# Antibody Fv variants against a SnoaL-like domain-containing protein

Target, a SnoaL-like domain-containing protein from Sphingomonadales: MSAEAALRRTAERYALGADRRDKTLWREVLADDVEITGPGFAIVGREANLGSIDHLAHAFKATRHVVHDQDVTVEGDTARGETRSTAEHRMTGPDGRDLLLVWAIRYQDCWRREGESWKFTRRALIVDWEELRPVGDVGGGAA

Starting Fv, numbered sequentially along each chain: VH: QVQLQESGPGLVKPSQTLSLTCSFSGFSSSDSDFAIGWIRQPSGKGLEWLAYILLDGSTSYNPSLKSRLTISKDTSKNQVSLKITSVTAADTAVYFCAREISNNFAYWGQGTLVTVSS VL: DIQMTQSTSSLSASVGDRVTITCRASQRFLAAVAWYQQKPGKAVKLLIYYRNFLFSGVPSRFSGSGSGTDYTLTISSLQQEDFATYFCQQNYVYPFTFGQGTKLEIK

Predicted starting complex, target first:
Amino acid sequence: MSAEAALRRTAERYALGADRRDKTLWREVLADDVEITGPGFAIVGREANLGSIDHLAHAFKATRHVVHDQDVTVEGDTARGETRSTAEHRMTGPDGRDLLLVWAIRYQDCWRREGESWKFTRRALIVDWEELRPVGDVGGGAA
Amino acid sequence: QVQLQESGPGLVKPSQTLSLTCSFSGFSSSDSDFAIGWIRQPSGKGLEWLAYILLDGSTSYNPSLKSRLTISKDTSKNQVSLKITSVTAADTAVYFCAREISNNFAYWGQGTLVTVSS
Amino acid sequence: DIQMTQSTSSLSASVGDRVTITCRASQRFLAAVAWYQQKPGKAVKLLIYYRNFLFSGVPSRFSGSGSGTDYTLTISSLQQEDFATYFCQQNYVYPFTFGQGTKLEIK
């Protein structure tokens, strides 16, 4: 597997870990010293960052993170670049409305190779635009 | 109909522990979306979030107060309790409990005034 | 932590006026702004959630808008019962934080 393919796989496993609420997946893709930042937050360390999975589970009834393009540079055992993603967040408003929050994301990423895998050392989440709209549930509704 | 009511001591001396109770009806501590938060308002100031507790007993605390706060629930009584240790005059406030739904405080109690004074 | 600032602590207006109350976040964040109404001796009421969604039972003269760091609550035609204190809140990241409040007073 090329380094570029491994960097993409790390981003895909991060997305699956978030969406499945799977802290074990996140432990596998985050370096112990990772820093993840975004609008209004900065969290240092792997174990501290696992708390974001709990926040997602509390705030949203479901999420879907889709990994799109990556533009990366590999320099020995480190890499840096940009991962584009779409994040969908399903939620129920306090009055029962079904809502979908969509983020158009650019991650500014850094990785370090640790054995046979590449782990994030930094992810800076930039949201370029957002969309919030009503949405229907295919499993629970008529329509 | 969702209702919440705070009860507390009214007056507490400095260095003591402040204990508050939130009694609620119109929803259950067994509901899958159960969450109760505590918010306070010092006189002439804004609102300050303190803590919340979820169905599974998971808690979150305001980091500025975390070492002094304990939130707990009693599912048999439909009650949530908040304790604040080592109180000072800065803890004088109206204390509210509120039902939280998807991170929004949708329904609030009327509040209970607690004064910390010698 | 994200601090929410309501730079106007008090605002005078007349029944029928269009009123805008502003709230500024200390950092960019997304969507998760709520607005609350507080009257003395009354339970606090949720008005707006997720920036611009009107909570059930709230009159349609209330609306919310904003993005990034700047958010507003608008009352399109002020009514007698709307004289109250209004708080914004971010509920995007812990700790959830409130603005200092804007008291809307009768002119």

All structures and binding effects described here were computed, not measured.

## The light-chain loops and the surroundings of target His58

Light-chain Leu30Tyr + Tyr94Gln left predicted affinity about the same and was not kept. Tyr30 retained leucine's contacts with target Trp103 and Val127, exchanged Pro39 for Glu130, and hydrogen-bonded to the Val127 backbone. Lost hydrogen bonds to the target backbone at Pro39 and Gly40 may have offset the gains. Position 94 stayed marginal.

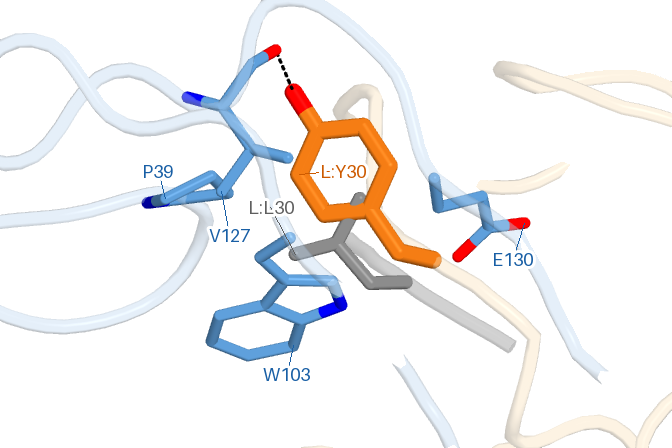
Light-chain Leu30Tyr, with the old side chain gray, the new one orange, and target Pro39, Trp103, Val127 and Glu130 blue. In every panel, a dashed line is a polar contact in that particular model; the text goes by what most predictions agree on, which may be fewer bonds.

Heavy-chain Asn103Asp + light-chain Phe53Tyr was predicted to be neutral and was set aside. Asp103 lost asparagine's hydrogen bond to target His58, and other heavy-chain contacts with that histidine went too. Tyr53 possibly compensated, keeping target Leu99 and Leu132 while adding Arg97 and a hydrogen bond to the Leu132 backbone.

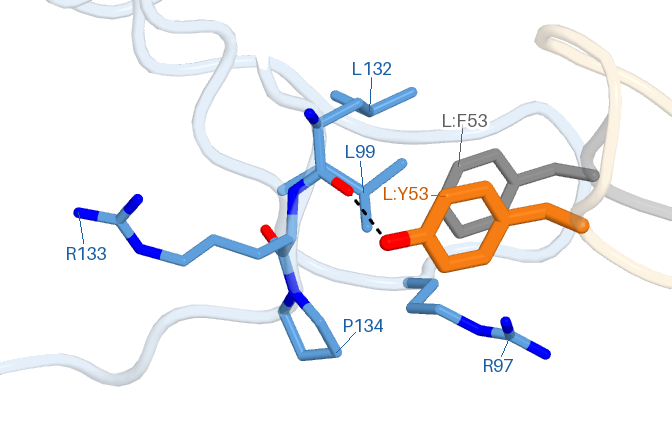
Light-chain Phe53Tyr with target Arg97, Leu99 and Leu132.

Heavy-chain Leu54His + light-chain Leu54Asp + Tyr92Phe was expected neither to help nor to hurt, so the starting design stood. Heavy-chain His54 lost contact with target His58, while light-chain Asp54 kept a backbone hydrogen bond to target Arg97. Phe92 still lay against target Pro39 and Trp103 but lost Phe41 and the hydrogen bonds to Pro39 and His55. The contacts did not explain why these losses cost so little.

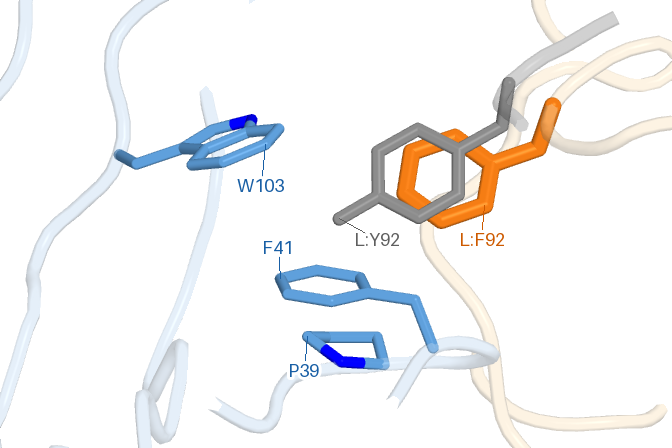
Light-chain Tyr92Phe with target Pro39, Phe41 and Trp103.

With heavy-chain Asn103Asp + light-chain Ser56Arg, predicted affinity held steady, and neither mutation was retained. This time Asp103 preserved the hydrogen bond to target His58. Arg56 stayed against target Asp95, but its side chain bonded to that residue's backbone, forming no salt bridge despite the opposite charges.

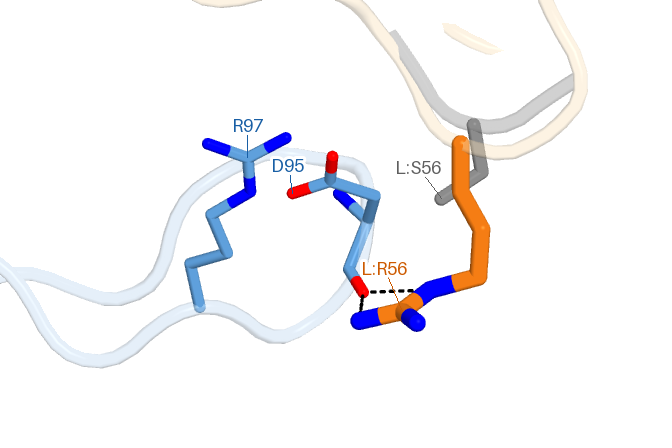
Light-chain Ser56Arg with target Asp95 and Arg97.

Heavy-chain Tyr52Gln + light-chain Gln27Asn was predicted to be harmless but offered no gain and was dropped. Gln52 only grazed target His58, where the aromatic ring had rested, and the shorter Asn27 lost target Gly40. Neither original contact seemed essential.

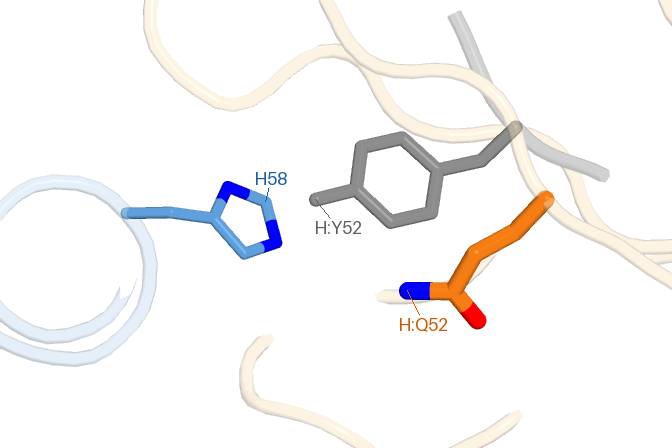
Heavy-chain Tyr52Gln with target His58.

Light-chain Leu30Trp + Phe53Ile made no real difference to predicted affinity, leaving the starting design in place. Trp30 added target Glu130 to leucine's contacts, and Ile53 added target Arg97 to phenylalanine's. Both sites appeared to accept hydrophobic side chains of different shapes.

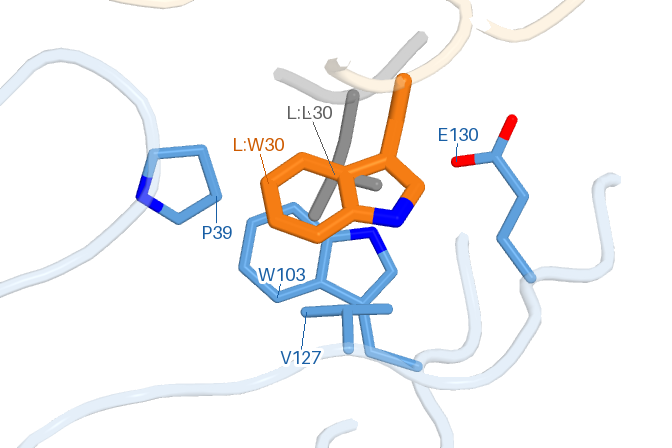
Light-chain Leu30Trp with target Pro39, Trp103, Val127 and Glu130.

## The heavy-chain loops and target Glu130

Heavy-chain Asp33Thr + Ala106Gly was expected to help and became the best design so far. Position 33 had no lasting target contact before or after, and position 106 only brushed target Pro94. Elsewhere, heavy-chain Ile101 gained target Thr92 and the light-chain Ala31 backbone bonded to target Glu130, while heavy-chain Glu100 lost its hydrogen bond to target His58. The benefit may have been indirect, through loop shape or removal of a negative charge.

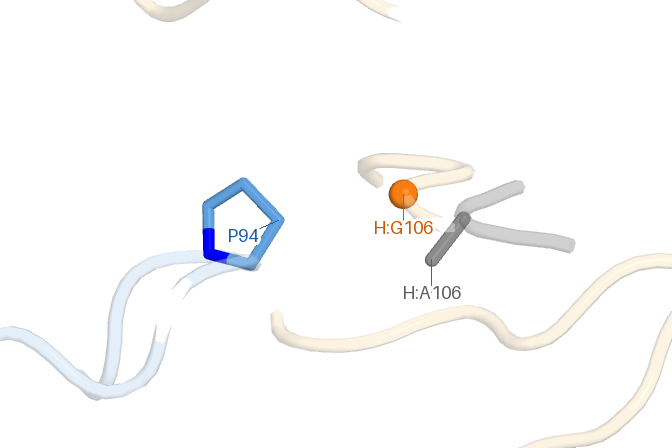
Heavy-chain Ala106Gly with target Pro94.

Adding heavy-chain Leu54Phe + Asn103Leu + light-chain Ala31Ser improved the modelled interface, and all three were carried forward. Phe54 kept leucine's contact with target His58. Leu103 settled against target Ala59, a small nonpolar residue that asparagine had only skimmed. Ser31 added a side-chain hydrogen bond to target Glu130 alongside the backbone one. Heavy-chain Ser58 and Ser102 also gained target His58 and Met91, respectively. No single mutation could be credited.

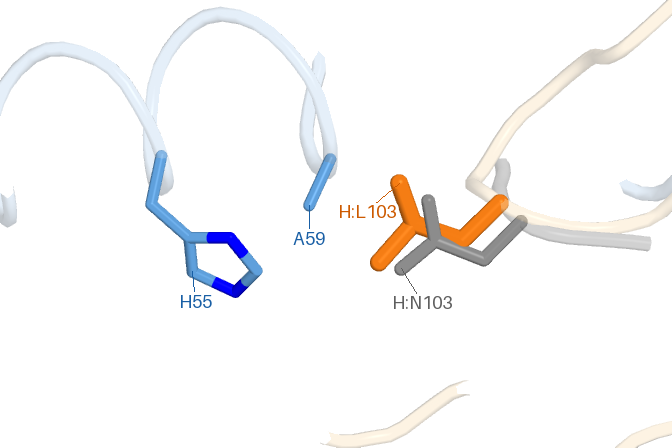
Heavy-chain Asn103Leu with target His55 and Ala59.

With heavy-chain Glu100Val + light-chain Ser31Asn, predicted affinity was higher again, making this the best design so far. Asn31 kept a side-chain hydrogen bond to target Glu130 but lost the backbone one. Neither glutamate nor valine at position 100 held the target in this background, yet heavy-chain Thr33 now reached target Lys61 and heavy-chain Leu103 reached target His58. Removing a charge with no target partner may have let the loops sit closer.

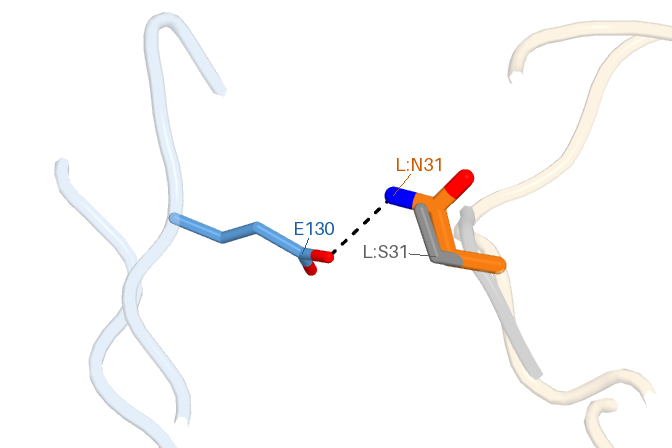
Light-chain Ser31Asn with target Glu130.

## The target loop around Pro94 and its neighbouring strands

Heavy-chain Asp31Glu + Phe54Leu + Asn104Leu was predicted to be harmful and was discarded. The longer Glu31 lost aspartate's hydrogen bond to target Thr92. Leu54 and Leu104 maintained the contacts with target His58 and Pro94, respectively, but heavy-chain Thr33 came away from target His58, Phe60 and Lys61. These losses in the first heavy-chain loop were a plausible cause.

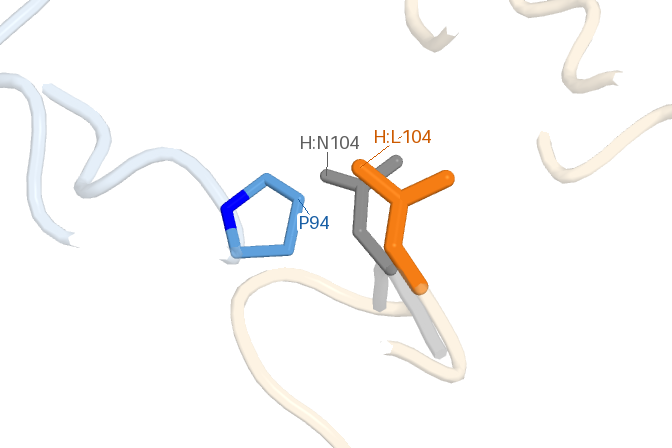
Heavy-chain Asn104Leu with target Pro94.

Heavy-chain Leu55Trp + Asn104Ile + light-chain Phe55Leu left predicted affinity essentially level and was not adopted. Heavy-chain position 55 remained out of contact, Ile104 still met target Pro94, and light-chain Leu55 covered target Pro94 and Asp95 as phenylalanine had. The bond from heavy-chain Asp31 to target Thr92 vanished here too, suggesting that its loss alone did not explain the previous decline.

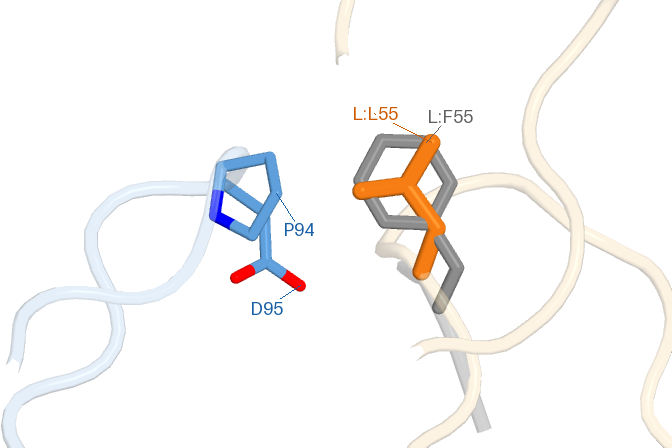
Light-chain Phe55Leu with target Pro94 and Asp95.

Heavy-chain Ile101Val + light-chain Phe55Leu was predicted to be harmless, without displacing the best design so far. Val101 kept target Thr92 and added Pro94, while Leu55 again preserved phenylalanine's contacts. Smaller hydrophobic side chains seemed sufficient at both sites.

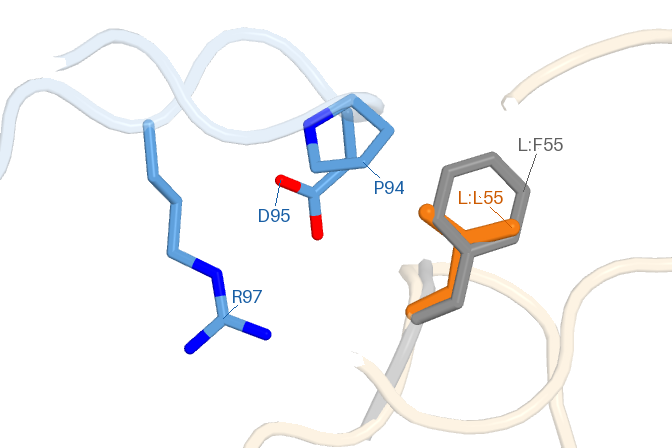
Light-chain Phe55Leu with target Pro94, Asp95 and Arg97.

Light-chain Asn31Ser + Phe53Val had little expected effect and was not kept. Serine bonded to target Glu130 as asparagine had, hinting that the earlier gain owed more to heavy-chain Glu100Val than to light-chain Ser31Asn. The short Val53 largely withdrew from target Leu132, perhaps balanced by a salt bridge gained between light-chain Arg51 and target Glu130.

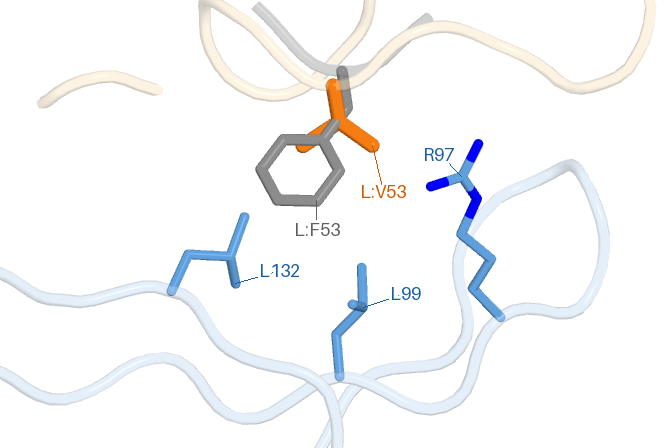
Light-chain Phe53Val with target Arg97, Leu99 and Leu132.

After heavy-chain Ile101Val + light-chain Ala32Phe, predicted affinity was about the same, and the pair was left out. Val101 retained target Thr92. Unlike alanine, Phe32 reached the hydrophobic target residues Phe60, Leu101 and Trp103. However, light-chain Tyr92 lost target Trp103, so the new ring may have partly replaced existing packing.

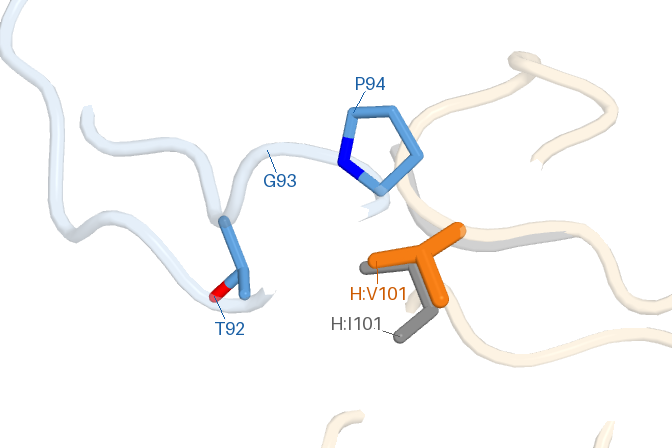
Heavy-chain Ile101Val with target Thr92, Gly93 and Pro94.

With heavy-chain Asn104Phe + light-chain Tyr49His + Tyr92Ala, the modelled interface deteriorated, and the variant was rejected. Phe104 still touched target Pro94. Tyr49, a framework residue, had spanned target Gly93, Pro94, Asp95 and Leu99 and hydrogen-bonded to Asp95 and Arg97. Histidine kept only the Pro94 contact and the Arg97 bond. Ala92 gave up tyrosine's packing against target Pro39 and Trp103, along with its hydrogen bonds. Losing either tyrosine could have contributed.

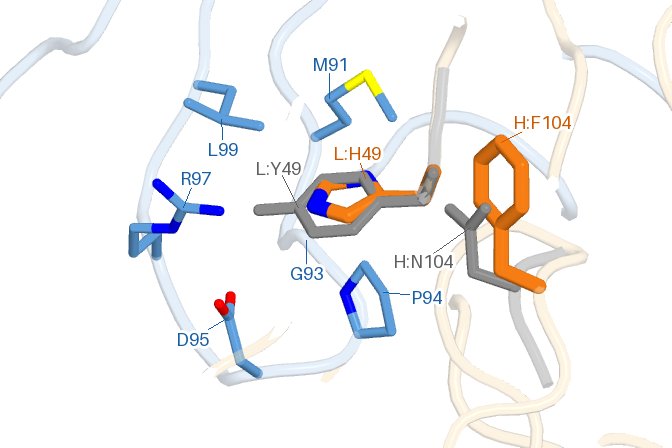
Light-chain Tyr49His + heavy-chain Asn104Phe with target Gly93, Pro94, Asp95, Arg97 and Leu99.

Light-chain Asn31Lys + Tyr49Asp gave much lower predicted affinity and was discarded. Despite its complementary charge, Lys31 scarcely met target Glu130, and the hydrogen bond there disappeared. Asp49 retained only target Pro94, replacing a broad ring with a negative charge that probably sat poorly near target Asp95. Light-chain Tyr50 and Leu54 also lost their bonds to target Glu130 and Arg97, respectively. The two mutations' effects could not be separated.

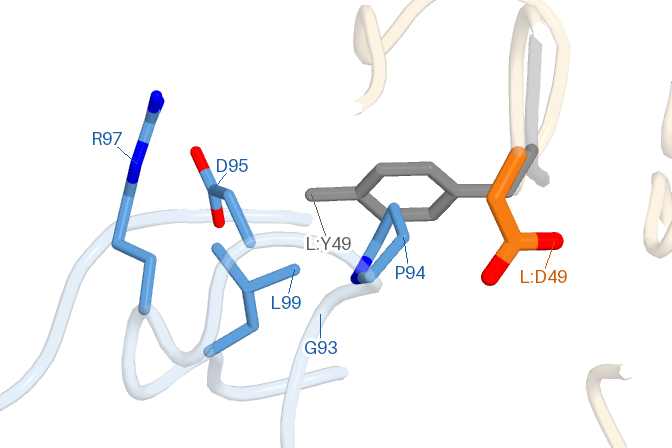
Light-chain Tyr49Asp with target Gly93, Pro94, Asp95, Arg97 and Leu99.

## The interface as a whole

The best design overall carried heavy-chain Asp33Thr + Leu54Phe + Glu100Val + Asn103Leu + Ala106Gly and light-chain Ala31Asn. Its predicted affinity was far higher than the starting design's, and its interface was modelled with confidence.

Final Fv: VH: QVQLQESGPGLVKPSQTLSLTCSFSGFSSSDSTFAIGWIRQPSGKGLEWLAYIFLDGSTSYNPSLKSRLTISKDTSKNQVSLKITSVTAADTAVYFCARVISLNFGYWGQGTLVTVSS VL: DIQMTQSTSSLSASVGDRVTITCRASQRFLNAVAWYQQKPGKAVKLLIYYRNFLFSGVPSRFSGSGSGTDYTLTISSLQQEDFATYFCQQNYVYPFTFGQGTKLEIK

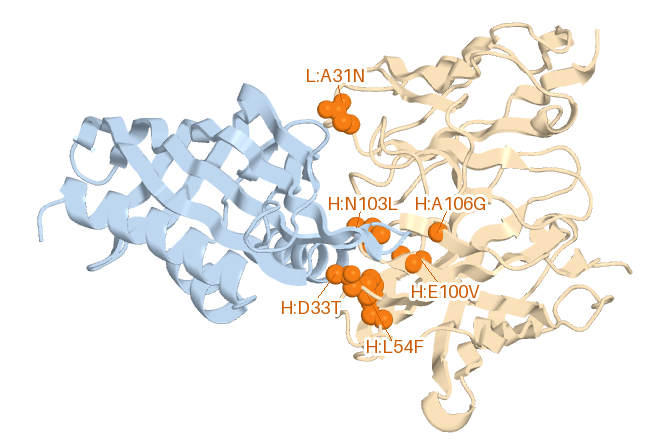
The final complex, with the target pale blue, the binder pale orange, and side chains that differ from the start shown as orange spheres.

On the light chain, the predictions favored Tyr49 across the target's Pro94 loop, an aromatic residue at 92 against target Pro39 and Trp103, and a small, neutral hydrogen-bonding residue at 31 facing target Glu130. Light-chain positions 30, 53 and 55 accepted varied hydrophobic or aromatic side chains.

On the heavy chain, they favored Thr33, Phe54 and Leu103 around target His58, backed by uncharged Val100 and small Gly106, although each arrived alongside other mutations.

The predictions argued against combinations that shrank light-chain Tyr49, especially to aspartate alongside light-chain Lys31, stripped the ring from light-chain position 92, or pulled heavy-chain Thr33 off the target. Extra bulk or an opposite charge near a target residue did not reliably raise predicted affinity.